The binder covers a patch of a hemerythrin domain-containing protein from Vogesella where a loop runs beside helices. The surface is largely nonpolar, with methionine, proline, isoleucine and phenylalanine lying among a few charged side chains.

Target sequence: MNLHEYLIAAHRRCRLLLGEVRHQVDGDAWVTAQQQCRALCVEMDGHFTDEEQILYPLFEQATAMPRGPTEIMRYEHDQMRELMEAMYQAISQQQRQRFDELADSLQQLLQQHNVKEESILYPFCQPGPAAMMALLADKPSDPA

The binder is a nanobody, which starts as: EVQLVESGGGLVQAGGSLRLSCVASGIDSNFLGMAWYRQPPGNERDWVATILGDLQAYADSVKGRFTVSRDNAKNTLYLQMNSLEPEDTATYYCWDFGNAIWGQGTLVTVSS

A model of the two together, with the target as the first chain:
């Protein structure tokens, strides 16, 4: 599996997990929604951390942009982390309308963020063997 | 098939302004990521500014003075350069991330 396939698969998993959380809230399955929201938070934070620690430095090196596009992308990661925390709290308090507003915001930001990564940043990132080993060695095997 | 052509360079006095254009041909209207670089005489190419989606980023040396923008209908990237300094003297290059191509460059000379 190459780097792009690995990272795009993570984007798909996060999108599917967000959809599952929304489905559970729609059905008033608040306990299940909270469990799934925590799973989403763990998955997205792990993915963001991989990008921040491994991928974005490769992009900066390949393009000689020490703070350019990756500064924007790191900022968007922090916005999404804040949205996920707020979503988790809204689920804990069974605040459907608040949750729906936050989930809409996260879904829109995530879609825009992922398009920029997949179309622009990922193509410039070619990890050496050590970086690829770090990405793969620290992850559990995915069922897919 | 894809080509980038920069224009708008020239000689300007310190404190002056110029607007550079980069016209893209052979590219559909998807200008998701493009950038300006510059190469000062005798030096390596340095990053200047990037437009990525709706967001812009700038090198510290040009923040507040330069503005990158685009016109998707004209397939054109712009760099508005204000308060020019002699250190801004360089050949300015346009770069498109999607096709991984450079333009041919346009020379900007800022006199003291």
């Amino acid at each position: 599996m190459n780097l792009h396939e690995y990272l795009i698969a993570a984007h798909r998993r996060c999108r599917l997990l967000l959809g599952e959380v929304r489905h559970q809230v729609d059905g008033d399955a608040w306990v299940t929604a909270q469990q799934q929201c925590r799973a989403l938070c763990v998955e997205m934070d792990g993915h963001f951390t991989d990008e921040e620690q491994i991928l974005y430095p490769l992009f900066e090196q390949a393009t000689a942009m020490p703070r350019g596009p990756t500064e924007i992308m790191r900022y968007e990661h922090d916005q999404m982390r804040e949205l996920m925390e707020a979503m988790y709290q809204a689920i804990s308090q069974q605040q459907r309308q608040r949750f729906d507003e936050l989930a809409d915001s996260l879904q829109q930001l995530l879609q825009q963020h992922n398009v920029k990564e997949e179309s622009i940043l990922y193509p410039f990132c070619q990890p050496g063997p050590a970086a690829m080993m770090a990405l793969l060695a620290d992850k559990p095997s995915d069922p897919a | 098939e894809v080509q980038l052509v920069e224009s708008g360079g020239g000689l300007v006095q310190a404190g002056g302004s110029l607007r550079l254009s980069c016209v893209a041909s052979g590219i559909d209207s998807n200008f998701l990521g493009m950038a300006w670089y510059r190469q000062p005489p005798g030096n390596e190419r340095d990053w200047v500014a990037t437009i990525l989606g709706d967001l812009q980023a700038y090198a510290d040396s040009v923040k507040g003075r330069f503005t990158v923008s685009r016109d998707n209908a004209k397939n054109t990237l712009y760099l508005q350069m204000n308060s020019l300094e002699p250190e801004d003297t360089a050949t300015y290059y346009c770069w498109d991330f999607g096709n991984a191509i450079w333009g041919q460059g346009t020379l900007v000379t800022v006199s003291s």

Numbering runs sequentially along each chain, not by an antibody scheme. All structures and changes in binding here are computed predictions, not laboratory measurements. Each step mutates the working design, the best nanobody so far.

## Step 1: F97Y

F97, in the binder's CDR3, rests against target F59, M65, I120 and F124. Tyrosine here is predicted to impair binding. The variant has no reliable placement on the target, perhaps because burying a hydroxyl among nonpolar groups is costly.

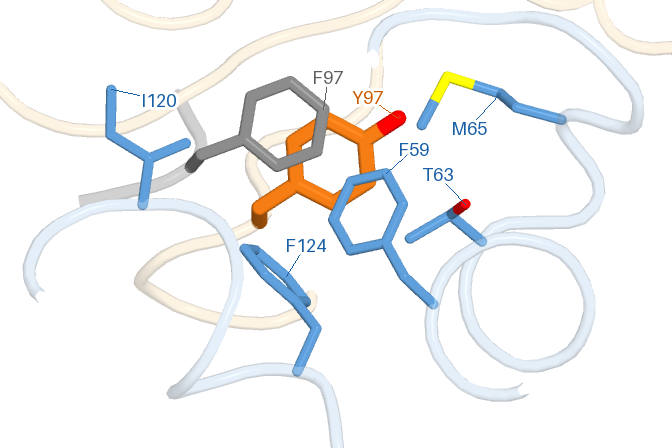
F97Y, with the old side chain gray, the new one orange, and target residues including M65, I120 and F124 blue. Throughout, dashed lines are the polar contacts of just the one model drawn; the text follows the consensus of the predictions, so the two can differ.

## Step 2: A35S

A35 in CDR1 only grazes target M65. With serine, predicted affinity decreases and the binding geometry becomes uncertain. So marginal a contact does little to explain the loss.

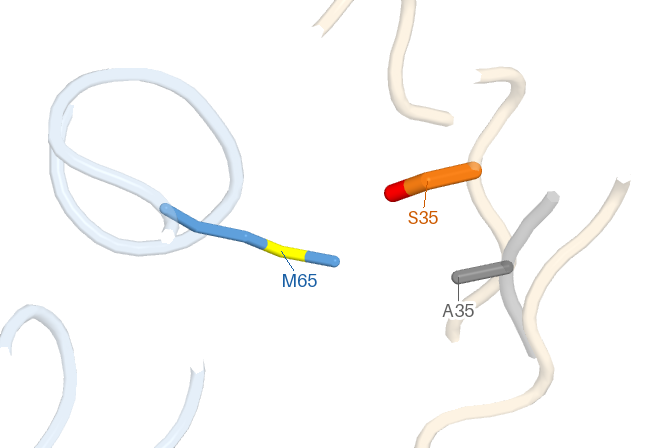
A35S beside target M65.

## Step 3: L32I and L52F

Both binder leucines touch target K116 and I120, and L52 also meets target P69. Together the mutations are predicted to destabilize the complex, leaving no dependable pose. Altered branching or added bulk may spoil the fit, but their effects cannot be separated.

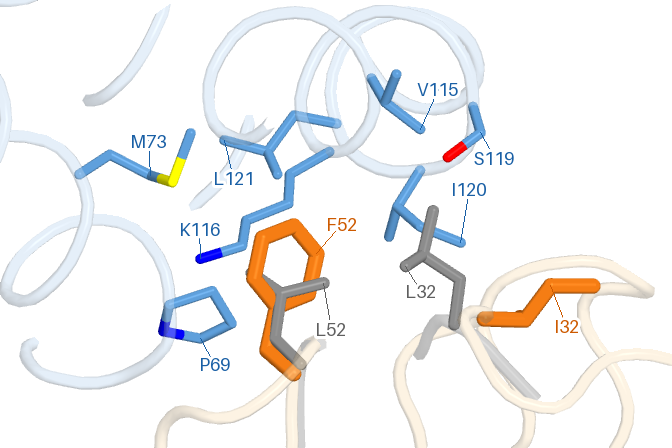
L32I and L52F near target P69, K116 and I120.

## Step 4: L52N

The CDR2 leucine against target P69, K116 and I120 now changes alone. The modelled interface deteriorates. Asparagine's contacts are uncertain, but a polar amide probably substitutes poorly for leucine's hydrocarbon.

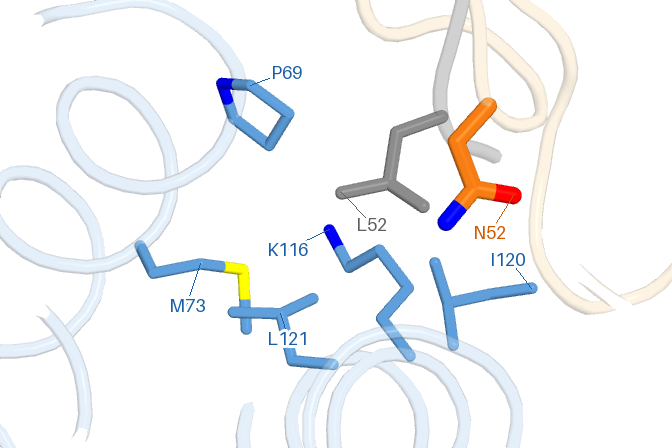
L52N laid onto the working design's pose, near target P69, K116 and I120.

## Step 5: L55W

L55 in CDR2 leans on target I72. Predicted affinity decreases with tryptophan, and no trustworthy arrangement emerges. The indole ring may need more room than this site offers.

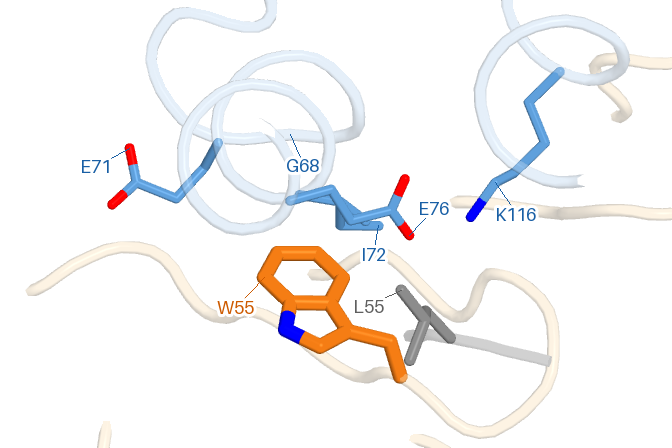
L55W with target E71, I72 and E76.

## Step 6: G33I

G33 in CDR1 brushes target I120. Isoleucine is predicted to impair binding, so the starting nanobody remains the working design. The variant's position is unclear; a branched side chain could crowd the interface or distort the loop.

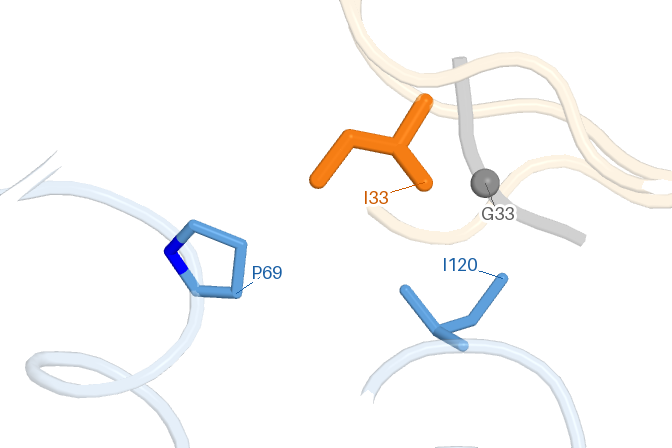
G33I near target P69 and I120.

## Step 7: F97L

Leucine replaces the ring that contacts target F59, M65, I120 and F124. This is predicted to stabilize the complex, and F97L is carried forward. L97 keeps target M65 and I120, while binder W95 gains contact with target T63. A smaller hydrophobic residue may let CDR3 settle more comfortably.

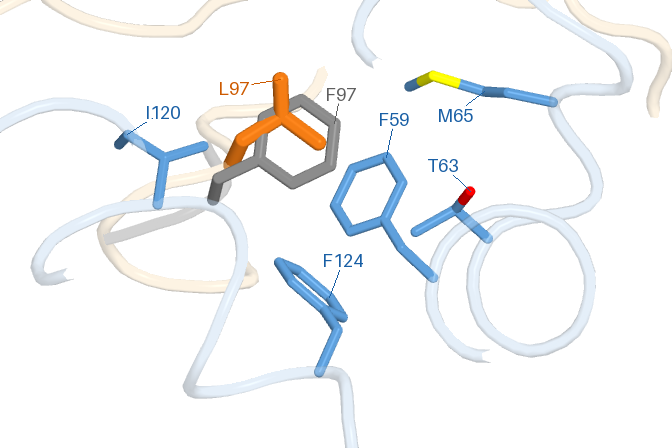
F97L among target F59, T63, M65, I120 and F124.

## Step 8: A35G and T50P

Binder A35 skims target M65, and T50 in CDR2 sits against target P69. Predicted affinity decreases sharply, with no credible docking. Glycine loosens a backbone and proline removes a backbone hydrogen-bond donor, so either could disturb the nanobody's strands.

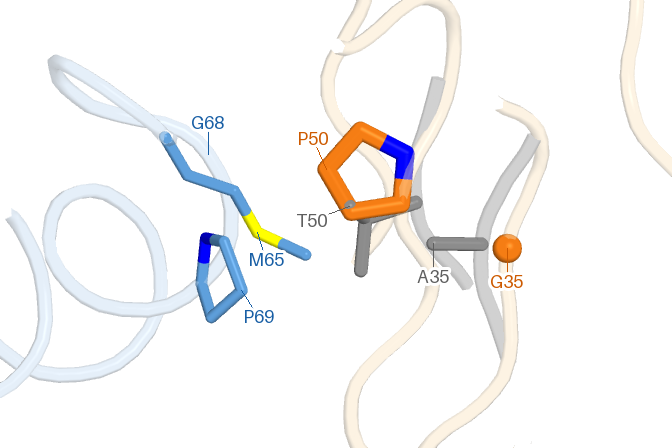
A35G and T50P laid onto the working design's pose, near target M65, G68 and P69.

## Step 9: A100K

A100 in CDR3 makes no lasting contact with the target. Lysine is predicted to improve binding and joins the working design. It lies against target P123 and F124 and hydrogen-bonds to the P123 backbone. Its length apparently reaches surface that alanine cannot.

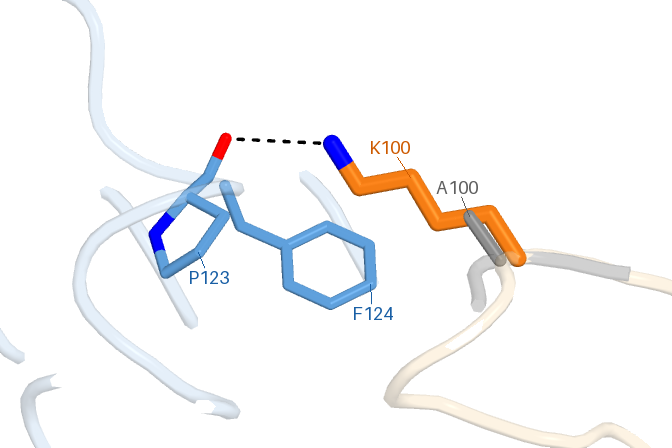
A100K beside target P123 and F124.

## Step 10: L97Y

In the working design, L97 now touches target M65, I120 and F124. With tyrosine, the modelled interface deteriorates severely and the pose is unresolved. As in step 1, a bulky ring with a polar tip seems ill suited to this hydrophobic site.

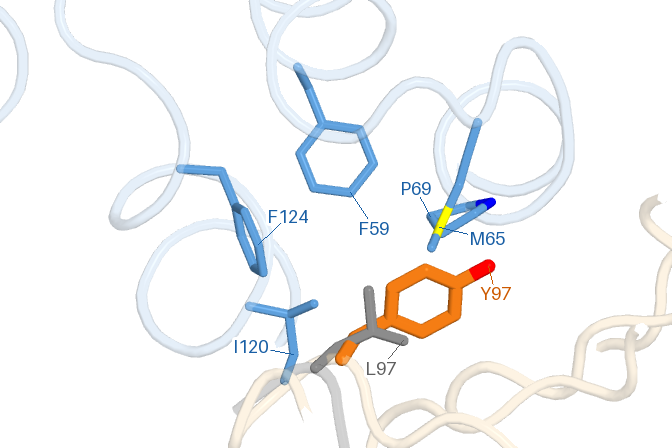
L97Y among target M65, I120 and F124.

## Step 11: A57F

A57 in CDR2 nestles against target G68 and I72. Phenylalanine is predicted to destabilize the complex greatly. Its placement is doubtful, but so close an approach to the target loop probably leaves no space for a ring.

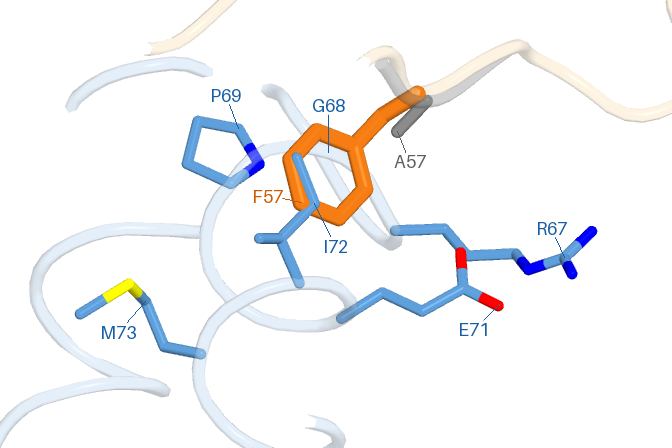
A57F laid onto the working design's pose, near target G68 and I72.

## Step 12: Q56V and L97M

Q56 in CDR2 grazes target I72, while binder L97 meets target M65, I120 and F124. Predicted affinity is essentially unchanged, and neither mutation is kept. V56 stays peripheral and M97 adds target F59. Binder L52 gains target L121, but binder L55 loses target E76 and K100 loses its hydrogen bond. These shifts may cancel.

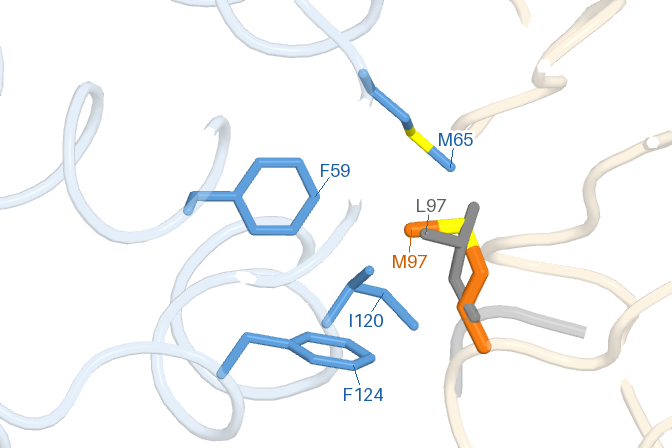
L97M among target F59, M65, I120 and F124.

## Step 13: Q56T

The glutamine that skims target I72 now changes alone. The modelled interface holds steady, and Q56 stays. Threonine is similarly peripheral, though binder L97 loses target F124. Position 56 appears to contribute little.

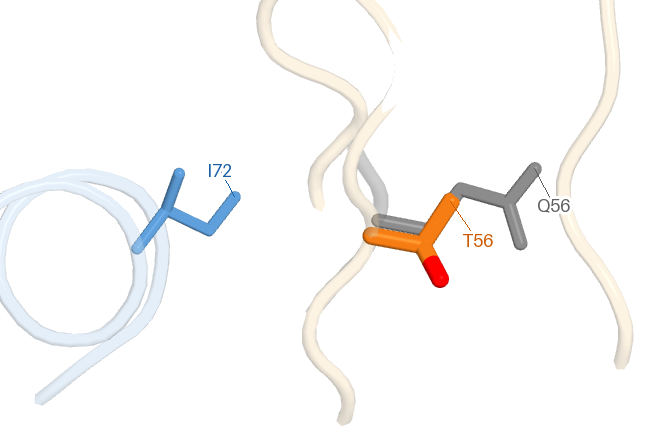
Q56T beside target I72.

## Step 14: L32D and K100E

Binder L32 contacts target K116 and I120, and binder K100 holds target P123 and F124. The pair is predicted to impair binding. The nanobody shifts pose, with D32 making no stable contact and E100 forming a salt bridge to target K116. That bridge apparently cannot repay the lost contacts, though neither mutation can be blamed alone.

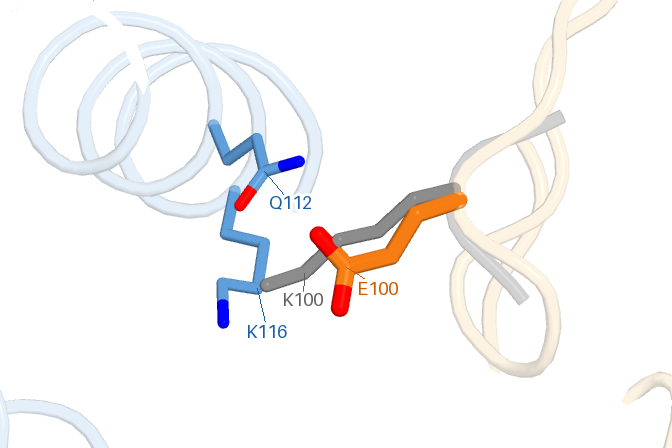
K100E near target Q112 and K116, with the old binder laid onto the new pose.

## Step 15: T50M and K100Y

Binder T50 touches target P69, and binder K100 engages target P123 and F124. Predicted binding stays about level, so the working design stands. M50 adds target M65, while Y100 retains only target F124. Binder L32 and L97 gain target V115 and F59 respectively, and binder W95 loses target M65. New packing may offset the missing hydrogen bond.

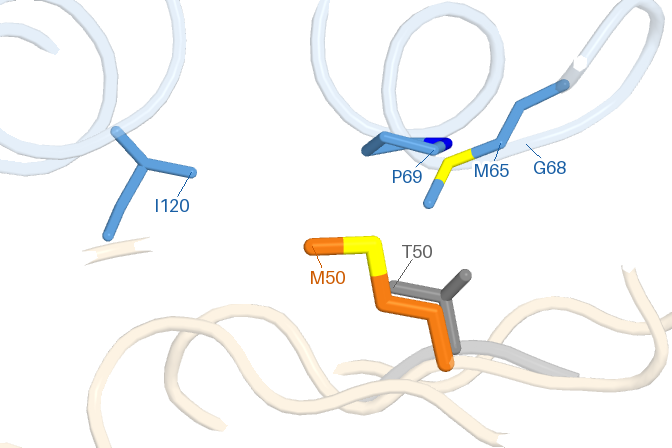
T50M with target M65 and P69.

## Step 16: L55A

Binder L55 currently lies against target I72 and E76. With alanine, predicted affinity increases, and the mutation is kept. A55 touches only I72. Taken with the tryptophan result, this suggests that a small side chain fits best, perhaps by keeping hydrocarbon away from the target's glutamate.

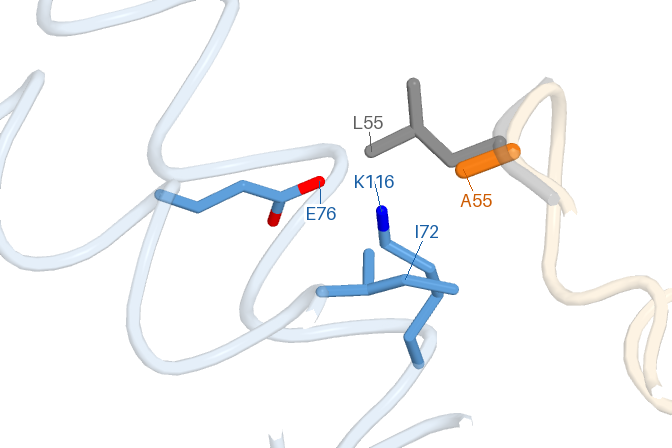
L55A near target I72 and E76.

## Step 17: G33A and K100E

Binder G33 lightly touches target I120, while binder K100 meets target F124 and the P123 backbone. The modelled interface deteriorates markedly, without a settled pose. Glutamate's side chain cannot donate lysine's hydrogen bond, and even a methyl may crowd position 33; either could be responsible.

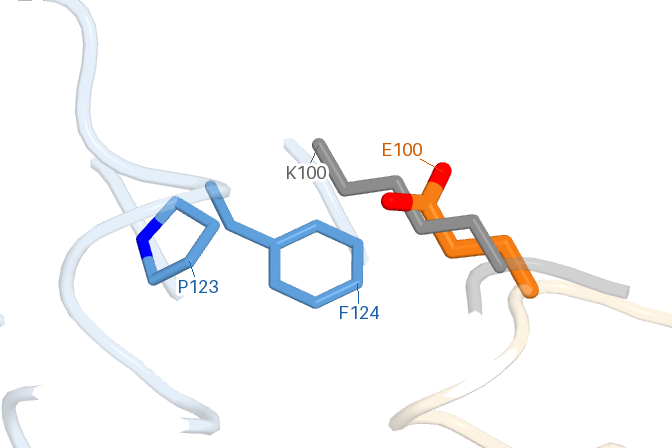
K100E beside target P123 and F124.

## Step 18: M34A and A59V

Neither M34 in CDR1 nor A59 in CDR2 consistently touches the target. The pair is predicted to stabilize the complex and is retained. Both new residues remain out of steady contact, but binder T50 gains target G68 and binder L52 gains target I72. An indirect adjustment of CDR2 is plausible, though its source is unclear.

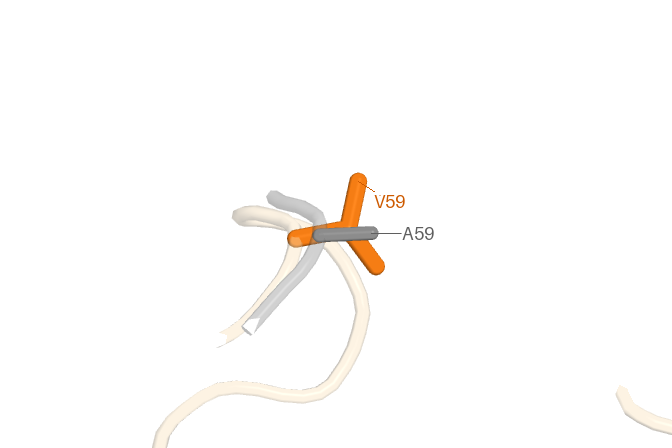
A59V, with no target residue close enough to draw.

## What this target wants

The best design carries M34A, L55A, A59V, F97L and A100K. Its interface is confidently modelled, and its predicted binding is far better than at the start.

Final sequence: EVQLVESGGGLVQAGGSLRLSCVASGIDSNFLGAAWYRQPPGNERDWVATILGDAQAYVDSVKGRFTVSRDNAKNTLYLQMNSLEPEDTATYYCWDLGNKIWGQGTLVTVSS

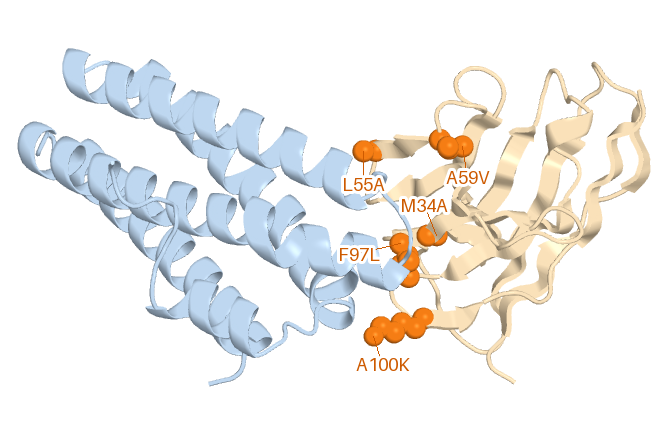
The final complex, with the target pale blue, the binder pale orange and the mutated side chains as orange spheres.

The predictions favor a hydrophobic core of moderately sized side chains. Binder leucines 32, 52 and 97 surround target I120, and methionine appears tolerable at 97. Binder Y37, W47 and W95 cover target M65, although these aromatics are never varied.

Polar contacts complete the modelled interface. Binder Y37 hydrogen-bonds to the backbone of target T63, while target R67 meets the backbone of binder Y58 and forms a salt bridge with binder D60. At binder position 100, the predictions favor a side chain long enough to reach target F124, with lysine also bonding to the P123 backbone.

Elsewhere they favor small binder residues: alanine at 55 and 57, facing target I72 and G68, and glycine at 33. They argue against bulk at those positions, tyrosine at 97, asparagine at 52 and serine at 35. Acidic residues at 32 and 100 and proline at 50 also look unfavorable, though that evidence comes only from paired mutations.